# Questions at the Interface: A Minibinder for a Pyridoxamine 5'-Phosphate Oxidase Family Protein

The target is a pyridoxamine 5'-phosphate oxidase family protein from Microbacterium.

Target sequence: MGTVDINAVAEHARAYGFAYLITITKHQRVHTSVVHPEFTDHAVTIPGASDRARTNAGAHPDVSLVWPPPNATGYSLIVDGTADGQDAAALRIAPSRAILHRPATEPTAPGAGDGCVQDCIEL

Starting binder sequence: SDDEDDFDFFDVDFSEFNGKYSLAEDLEMLIQALESLASFAKGKMRKRLKRALRYLYKKLKKAIS

Predicted complex (target, then binder):
């Protein structure tokens, strides 16, 4: 529970071009940046994270990544996690949840017990 | 202006997409991403996402007008 199969995430991510990194500012507002996350055996890393994203993640470590689908009918790949390591230019994120999500016309996601109420596939 | 001040909270660098996507297309992609997060967000996070979405929809309207 709470352990994410990072290799499965990495494999799915290969079908996407980039991700949005979602952080929270000190004024409690959403900040987004375009990133190209990388995967190790244990973590997601974001090389070249912007100064603002690194500052936000240091103060509010709960972050999200969203890889948007190439078209509106595809799944987004969403990873929630905790920023738990950093150097001057990069973030390390320990993933806590990974899902594939798209809007559903009917409830069709029987495995969506963790607050995913639409068409979701937990990885 | 309000648009420029609000945009300072969104460090979105579209330069990687410049020449490939219009500003409107870039905004639509980001809006879709935040709508997906908002669909299962609760409490403070939902409020934060909805605020960001209101800003982005306003920017999109200007971009296509």
């Amino acid at each position: 529970m709470g352990t994410v199969d990072i290799n499965a995430v990495a494999e799915h991510a290969r079908a996407y071009g980039f991700a949005y990194l979602i952080t929270i500012t000190k004024h409690q507002r959403v900040h987004t940046s375009v990133v190209h996350p990388e995967f190790t055996d244990h973590a997601v890393t974001i090389p070249g994270a912007s100064d603002r994203a690194r500052t936000n993640a240091g103060a509010h470590p709960d972050v999200s990544l969203v890889w948007p689908p190439p078209n509106a009918t595809g799944y987004s790949l969403i990873v929630d996690g905790t920023a738990d390591g950093q150097d001057a230019a990069a973030l390390r994120i320990a993933p806590s949840r990974a899902i594939l999500h798209r809007p559903a016309t009917e409830p069709t996601a029987p495995g969506a017990g963790d607050g995913c109420v639409q068409d979701c596939i937990e990885l | 202006s309000d648009d420029e001040d609000d945009f300072d909270f969104f460090d979105v660098d579209f330069s990687e997409f410049n020449g490939k996507y219009s500003l409107a297309e870039d905004l639509e992609m980001l809006i879709q991403a935040l709508e997906s997060l908002a669909s299962f967000a609760k409490g403070k996070m939902r409020k934060r996402l909805k605020r960001a979405l209101r800003y982005l929809y306003k920017k999109l309207k200007k971009a296509i007008s």

Every structure here, and every change in binding, is a computed prediction; none of it was measured.

## 1. Positions 11, 17 and 40

Does D11->E + F17->N + F40->V strengthen the binding of the binder to the target?

Result: Yes, it is predicted to strengthen binding. E11, N17 and V40 are carried forward into the running best.

In the binder's first strand, D11 hydrogen-bonds to the target's S50; E11 instead forms a salt bridge with the target's R52, while keeping its backbone pairing with T32 and its contact with H31. In a loop, N17 still touches the target's F18 and V34, as F17 did. In helix 1, F40 lies against the target's I78, I99 and H101, whereas V40 sits on R97 and I99 and adds a backbone hydrogen bond to R97. The acid's new partner is an opposite charge, which probably suits it, but the three mutations came together and none can claim the gain.

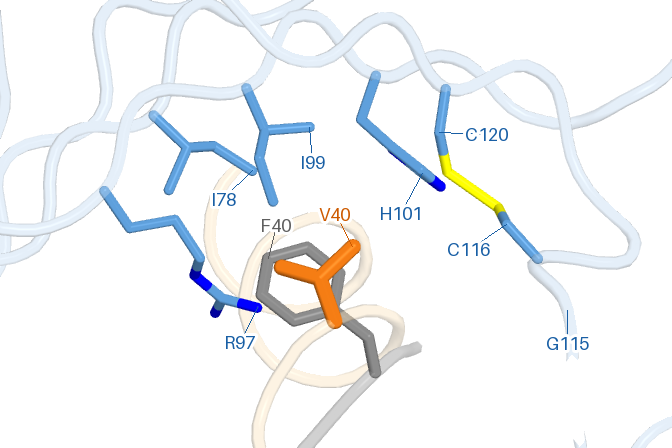
Close-up of F40->V, with the old side chain gray, the new one orange and the target's residues, including R97, I99 and H101, blue. The close-ups each come from a single predicted structure, whose polar contacts are dashed; only those that persist from model to model count as bonds in the text.

## 2. Position 9

Evaluate F9->Y: better binder, worse binder, or equivalent?

Result: Equivalent, by prediction. The running best keeps F9.

This residue sits in the loop before the binder's first strand. In the running best, F9 makes only slight contact with the target's T25 and V30; Y9 settles against R29 instead. Both side chains are large and aromatic, so the swap probably changes too little to matter.

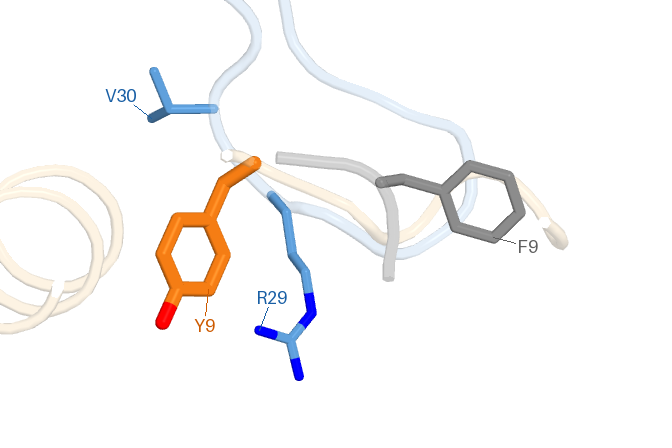
Close-up of F9->Y, with the old binder laid onto the new pose, beside the target's R29 and V30.

## 3. Positions 11, 34 and 36

I hope you don't mind my asking, but does E11->Y + L34->W + S36->K reduce how well the binder holds onto the target?

Result: Yes, the hold is predicted to be greatly reduced. The running best stays as it was.

Before the change, E11 bridges to the target's R52, L34 in helix 1 rests on I22, and S36, also in helix 1, hydrogen-bonds to H101. Afterwards the model offers no placement of the mutant that can be trusted, so there are no new contacts to read. All three new side chains are much bulkier than serine or leucine, or lose the acid's charge, and crowding is a reasonable suspicion. The mutant cannot say which mutation does the damage.

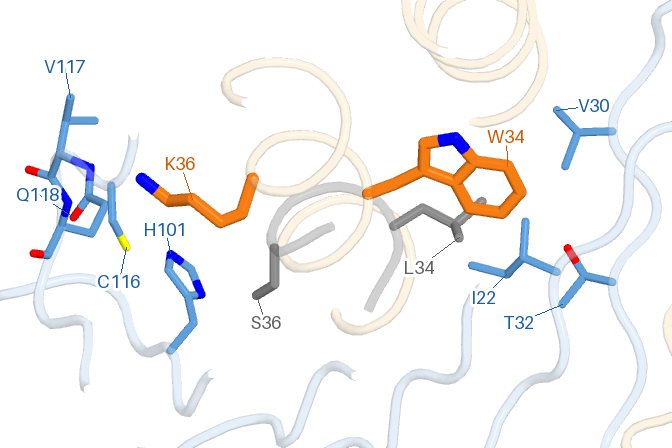
Close-up of S36->K and L34->W, with the target's I22, T32 and H101 among the residues drawn.

## 4. Position 11

Does E11->V strengthen the binding of the binder to the target?

Result: No, binding is predicted to stay about the same. E11 remains in the running best.

V11 has no charge, so the salt bridge to the target's R52 disappears. What survives is the contact with H31 and the backbone pairing with T32. The inference is that the salt bridge adds little to the predicted binding, and that the strand's other contacts suffice here.

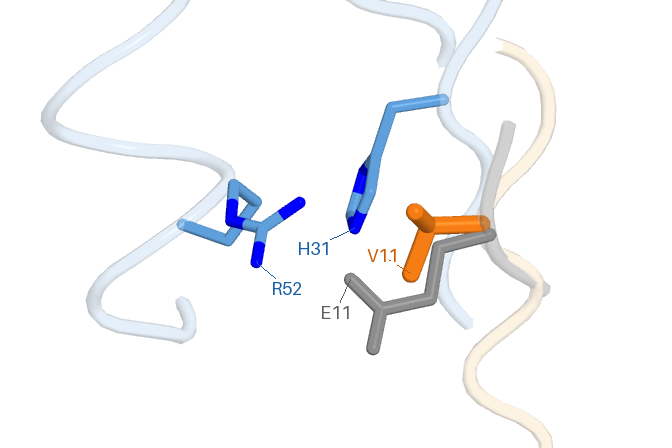
Close-up of E11->V, beside the target's H31 and R52.

## 5. Position 11, with a polar side chain

Evaluate E11->Q: better binder, worse binder, or equivalent?

Result: Equivalent, by prediction. E11 stays in place once more.

Glutamine is close to glutamate in size but carries no charge. The salt bridge to the target's R52 goes, and so does the backbone pairing with T32; a hydrogen bond from Q11's backbone to H31 takes their place. As with valine, losing the charge appears to cost little.

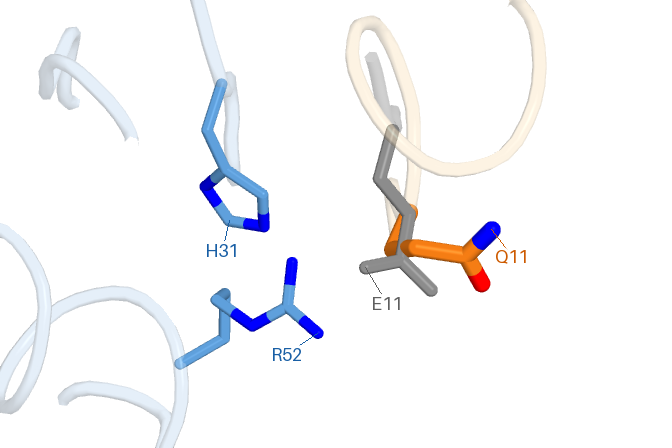
Close-up of E11->Q, beside the target's H31 and R52.

## 6. Positions 9, 11 and 39

I hope you don't mind my asking, but does F9->L + E11->D + S39->T reduce how well the binder holds onto the target?

Result: No, the hold is predicted to be unaffected. The running best does not change.

L9 gains a backbone hydrogen bond to the target's T32. D11, one carbon shorter than glutamate, no longer reaches R52 and hydrogen-bonds to H31 instead. In helix 1, T39 still rests on H101 but loses the hydrogen bond S39 made there. Nearby, D13 gives up its contacts with T32, S33 and V34, while L49 gains one with V30. Gains and losses may simply offset each other.

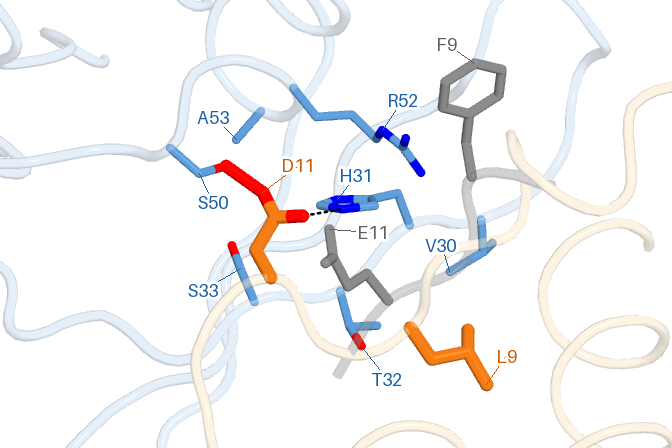
Close-up of E11->D and F9->L, with the old binder laid onto the new pose, beside target residues including H31, T32 and R52.

## 7. Positions 8, 11 and 34

Does D8->N + E11->T + L34->I strengthen the binding of the binder to the target?

Result: No, predicted binding stays about the same. D8, E11 and L34 are kept.

In the loop, D8 only brushes the target's H27, and N8 has no lasting contact at all. T11 holds the backbone pairing with T32 but loses both H31 and the salt bridge to R52. I34 touches I22 and T32 lightly, where L34 sat more firmly on I22. Meanwhile the binder's D6 picks up a salt bridge with R52, so an acid still meets that arginine, which may help explain the even outcome.

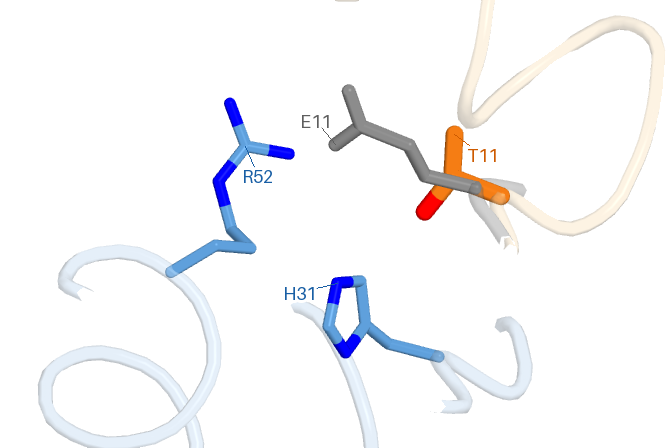
Close-up of E11->T, beside the target's H31 and R52.

## 8. Position 17

Evaluate N17->D: better binder, worse binder, or equivalent?

Result: Equivalent, by prediction. N17 stays in the running best.

N17 lies in a loop against the target's F18 and V34. D17 has no steady contact there, perhaps because a charged side chain gains little beside greasy neighbors. Elsewhere, the bonds from E11 to R52 and from D13 to T32 vanish, while M29 meets P68 and L49 meets V30. The contacts reshuffle without a predicted net effect.

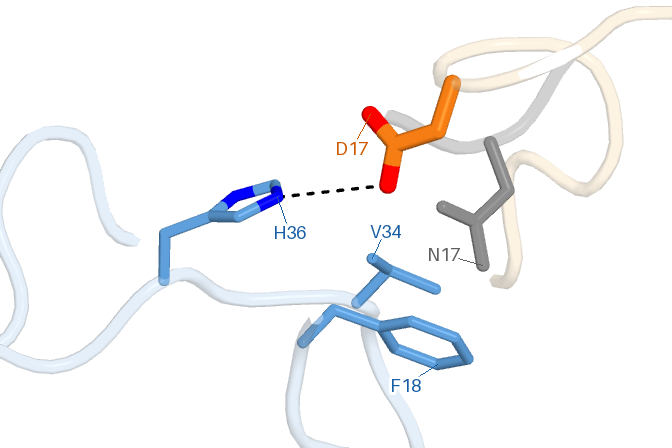
Close-up of N17->D, beside the target's F18, V34 and H36.

## 9. Positions 33, 41 and 48

I hope you don't mind my asking, but does A33->M + A41->Y + R48->Q reduce how well the binder holds onto the target?

Result: Yes, the hold is predicted to be greatly reduced. The running best is untouched.

A33, in helix 1, nestles against the target's Y20 and V66. A41, in the loop after that helix, just grazes R97. R48, in helix 2, sits on I24 and hydrogen-bonds to Q28. The mutant has no reliable modelled placement, so its contacts are unknown. Methionine and tyrosine are both far larger than alanine, and a lack of room is one possible reason, though the three mutations cannot be separated.

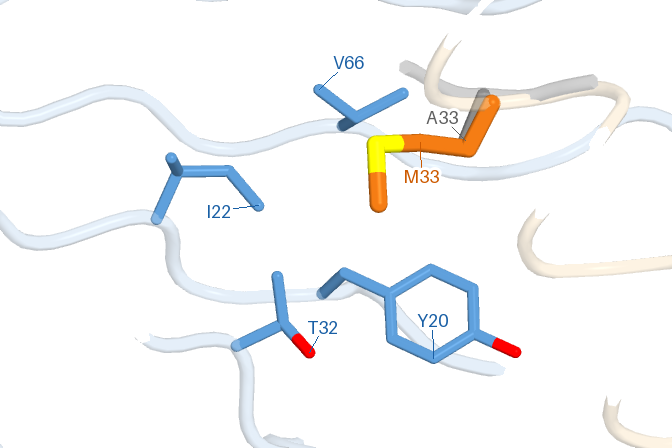
Close-up of A33->M, beside the target's Y20, I22, T32 and V66.

## 10. Position 12

Does V12->L strengthen the binding of the binder to the target?

Result: No, predicted binding stays about the same. V12 is retained.

This strand residue makes only light contact with the target's T32, and L12 does just the same. One greasy side chain replaces another at a spot that contributes little contact, so a flat result is unsurprising.

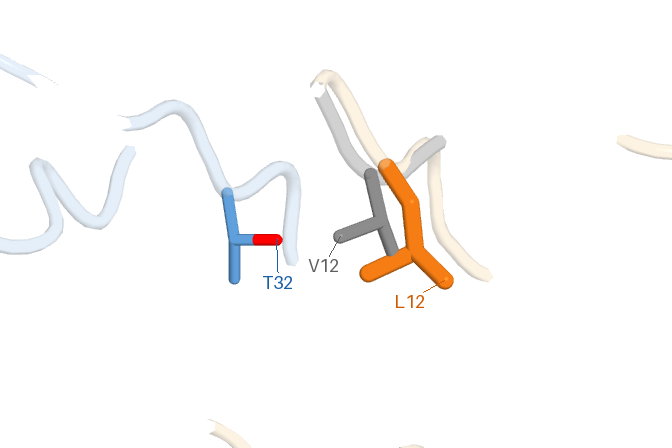
Close-up of V12->L, beside the target's T32.

## 11. Position 10

Evaluate F10->I: better binder, worse binder, or equivalent?

Result: Better binder, by prediction. I10 joins the running best.

F10, in the first strand, rests on the target's V30. I10 keeps that contact and adds T32. Elsewhere, the binder's R51 is no longer close to the target's R29, which removes a meeting of two positive charges. This is a single mutation, so the predicted gain belongs to it; a smaller, still greasy side chain seems to suit the spot.

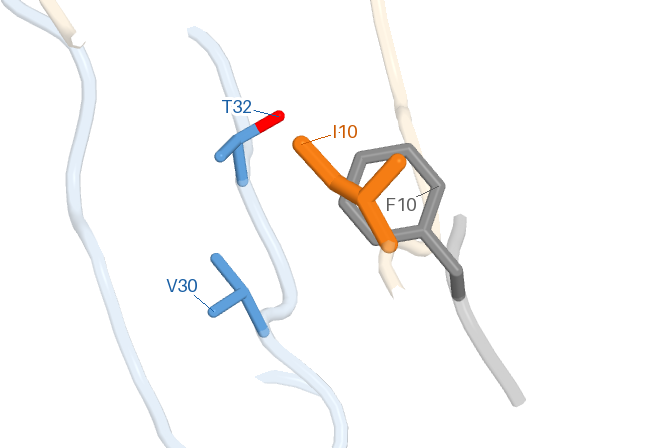
Close-up of F10->I, beside the target's V30 and T32.

## 12. Position 61

I hope you don't mind my asking, but does K61->R reduce how well the binder holds onto the target?

Result: No, the hold is predicted to be unaffected. K61 stays.

This residue is in helix 2 and has no steady contact with the target, before or after. The positive charge is also preserved, so there is little here for binding to respond to.

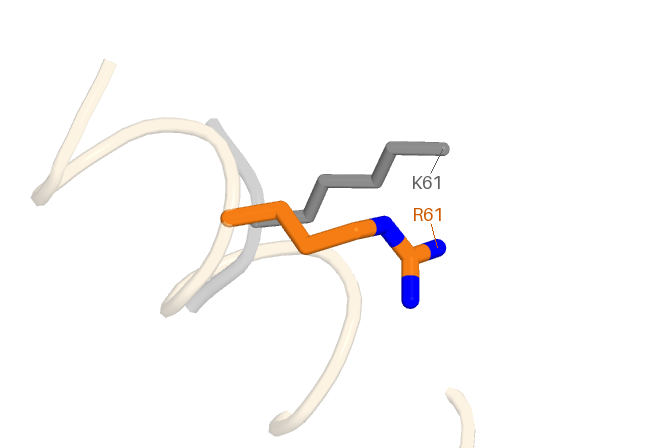
Close-up of K61->R, where no target residue is close enough to be drawn.

## 13. Positions 11, 29 and 45

Does E11->K + M29->Y + M45->L strengthen the binding of the binder to the target?

Result: No, binding is predicted to get weaker. E11, M29 and M45 remain.

K11 keeps the backbone pairing with the target's V30 and T32 but sets a positive charge near R52, where E11 had a salt bridge. In helix 1, Y29 spreads from F18 to Y20, P68 and P70. In helix 2, L45 touches I24 only faintly, where M45 sat against it. Neutral side chains at position 11 were tolerated, so repulsion between like charges is a likely contributor, but the other two mutations may share the blame.

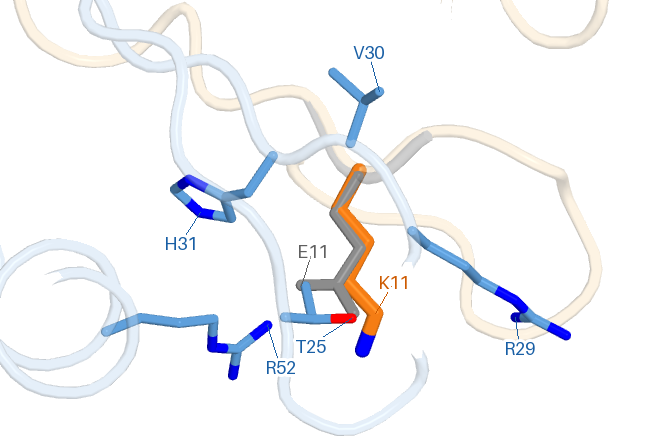
Close-up of E11->K, with the target's V30, H31 and R52 among the residues drawn.

## 14. Positions 13, 37 and 48

Evaluate D13->Y + L37->H + R48->F: better binder, worse binder, or equivalent?

Result: Worse binder, by prediction. The running best stands.

D13 pairs through its backbone with the target's T32 and V34; Y13 loses that pairing and turns to Y20 and V34. In helix 1, H37 gains a hydrogen bond to S64 but drops one contact with it and keeps I22 and V66. In helix 2, F48 lies on I24 and Q28 without R48's hydrogen bond to Q28. The salt bridge from E11 to R52 also goes. Lost strand pairing is a plausible cause, but the mutations are not isolated.

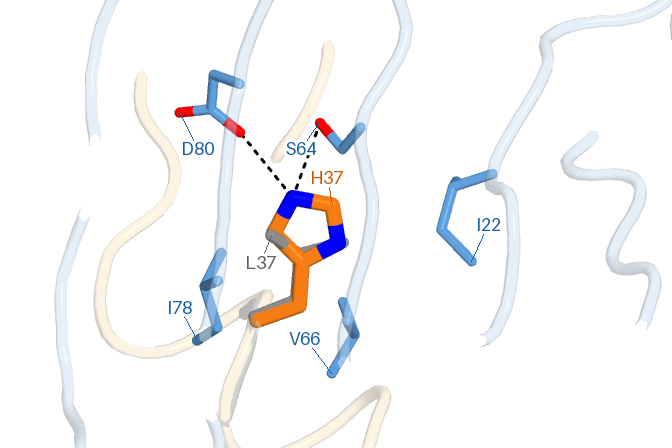
Close-up of L37->H, with the target's I22, S64 and V66 among the residues drawn.

## 15. Positions 16, 32 and 37

I hope you don't mind my asking, but does E16->G + Q32->V + L37->M reduce how well the binder holds onto the target?

Result: No, the hold is predicted to become firmer. G16, V32 and M37 are carried forward.

In a loop, G16 only skims the target's V34 and H36, where E16 had a fuller contact with V34. In helix 1, V32 rests on P69 as Q32 did, and M37 covers the same I22, S64 and V66 as L37. A33 now also reaches P68, while L34 lets go of I22. Greasy valine may suit proline better than polar glutamine does, but the contacts barely differ and do not settle which mutation helps.

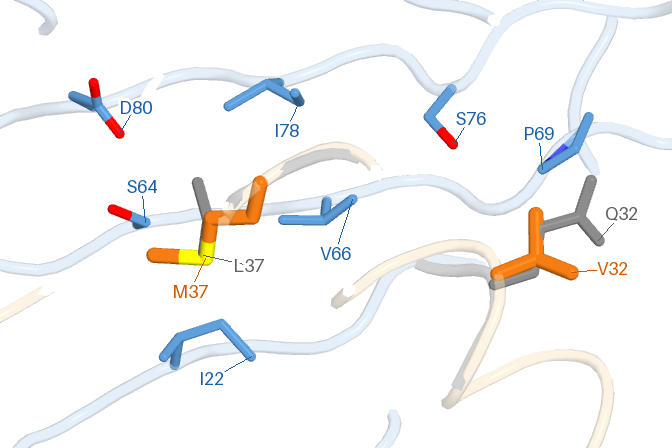
Close-up of L37->M and Q32->V, with the target's I22, S64, V66 and P69 among the residues drawn.

## 16. Positions 30, 33 and 34

Does L30->F + A33->G + L34->V strengthen the binding of the binder to the target?

Result: No, binding is predicted to get much weaker. L30, A33 and L34 are kept.

All three sit in helix 1. L30 lies on the target's Y20 and T32, with a backbone hydrogen bond to Y20; F30 leaves Y20 for I22, V30, H31 and T32. G33 barely meets I22, S64 and V66, where A33 was settled on Y20, V66 and P68. V34 makes only light contact, as L34 did. The shared loss of Y20 may matter, though no single mutation can be held responsible.

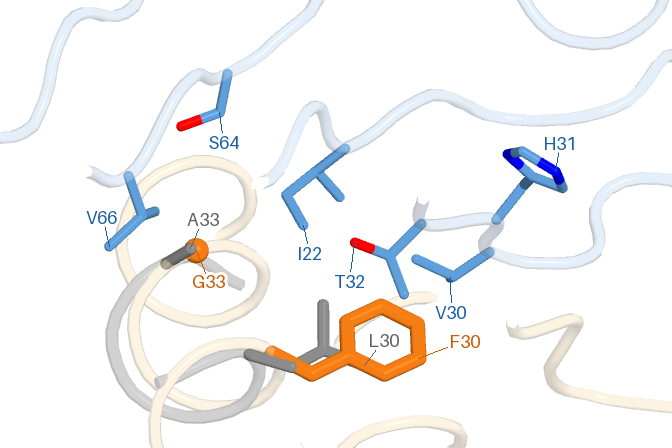
Close-up of L30->F and A33->G, with the old binder laid onto the new pose, beside target residues including I22, T32 and V66.

## 17. Position 37

Evaluate M37->L: better binder, worse binder, or equivalent?

Result: Equivalent, by prediction. M37 stays.

L37 rests on the target's I22, S64 and V66, exactly as M37 does. L34 regains I22 and A33 loses P68. Both side chains are greasy and similar in size, which probably explains the tie. It also suggests that methionine was not the main source of the gain when it arrived with G16 and V32.

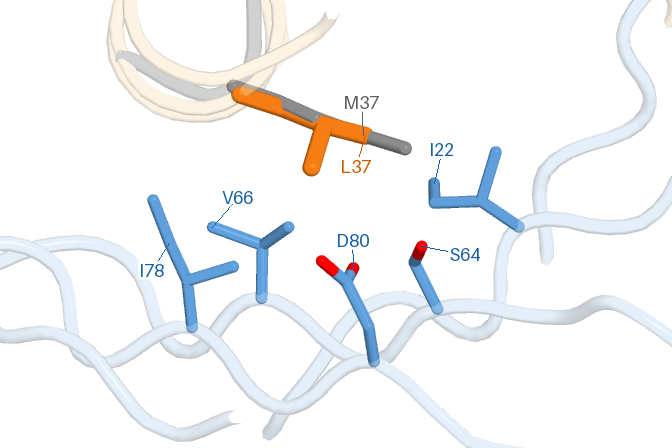
Close-up of M37->L, with the target's I22, S64 and V66 among the residues drawn.

## 18. Positions 9, 37 and 39

I hope you don't mind my asking, but does F9->Q + M37->L + S39->A reduce how well the binder holds onto the target?

Result: No, the hold is predicted to be unaffected. The running best is unchanged.

F9 pairs through its backbone with the target's V30; Q9 only grazes R29 and V30. L37 keeps all of M37's contacts, and A39 still rests on H101 as S39 did. The side chains at positions 9 and 39 seem to carry little of the predicted binding.

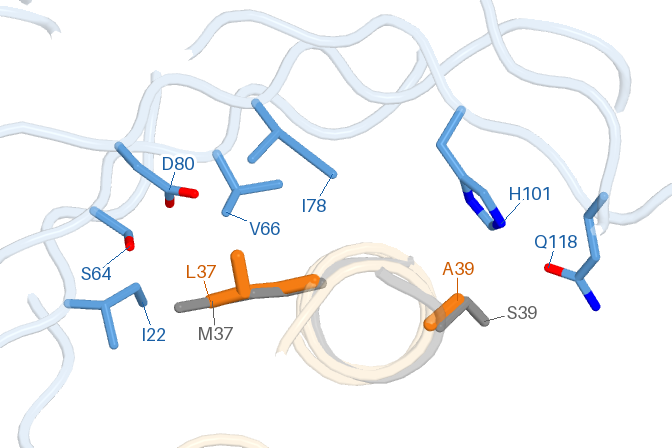
Close-up of M37->L and S39->A, with the target's I22, V66 and H101 among the residues drawn.

## 19. Positions 8, 30 and 37

Does D8->Y + L30->K + M37->K strengthen the binding of the binder to the target?

Result: No, binding is predicted to get much weaker. None of the three is carried forward.

D8 loses its backbone hydrogen bond to the target's R29. K30 still touches Y20, but without the backbone hydrogen bond or T32. K37 gains a salt bridge with D80 and a hydrogen bond to S64, yet gives up V66. The backbone pairing of F9 and D13 with the target's strand also goes. Putting two charged lysines among greasy neighbors is a likely cost that the new salt bridge does not repay, though D8->Y may contribute.

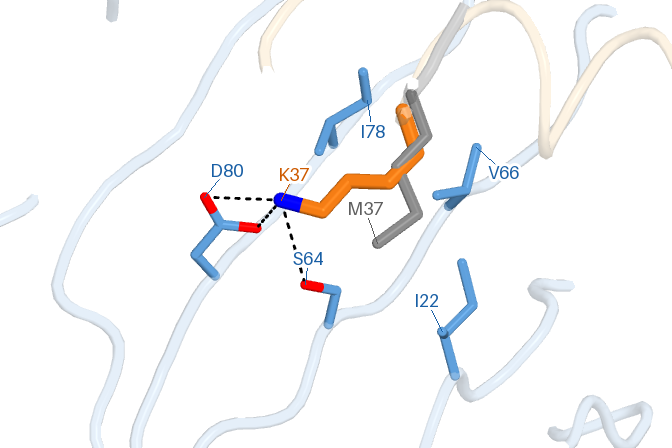
Close-up of M37->K, with the target's I22, S64, V66 and D80 among the residues drawn.

## The design that stands at the end

The overall best is the mutant from question 15. It differs from the start by F10->I, D11->E, E16->G, F17->N, Q32->V, L37->M and F40->V, and is predicted to bind far better than the start.

Final binder sequence: SDDEDDFDFIEVDFSGNNGKYSLAEDLEMLIVALESMASVAKGKMRKRLKRALRYLYKKLKKAIS

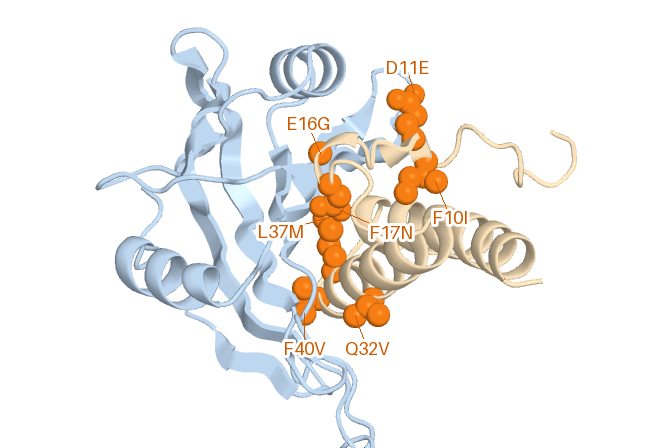
The whole final complex, with the target pale blue, the binder pale orange and the side chains that differ from the start shown as orange spheres.

## What this target wants from a binder

The predictions favor a binder strand that pairs with the target's strand at V30, T32 and V34. Residues 9, 11 and 13 do this through their backbones, so their side chains have some freedom. Position 11 accepts acidic, polar or greasy side chains, but lysine, near the target's R52, appears only in a weaker mutant. Position 10 favors isoleucine over phenylalanine, the clearest single lesson here.

Helix 1 should present a greasy face. L30 and A33 meet the target's Y20, and position 37 meets I22 and V66. Leucine and methionine serve equally at 37; histidine and lysine there appear only in weaker mutants. Alanine looks well sized at 33, since mutants with methionine or glycine there both fare far worse, though always with other changes. Valine at 32, against P69, came with a gain it shares with G16.

At the helix's end, V40 meets R97, I99 and H101, while position 39 tolerates small changes beside H101. In helix 2, R48 is worth keeping for I24 and Q28, as both replacements sat in weaker mutants. The predictions advise against adding positive charge near R52 or in the greasy face, against bulk where alanine fits, and against spending mutations on positions such as 61 that never touch the target.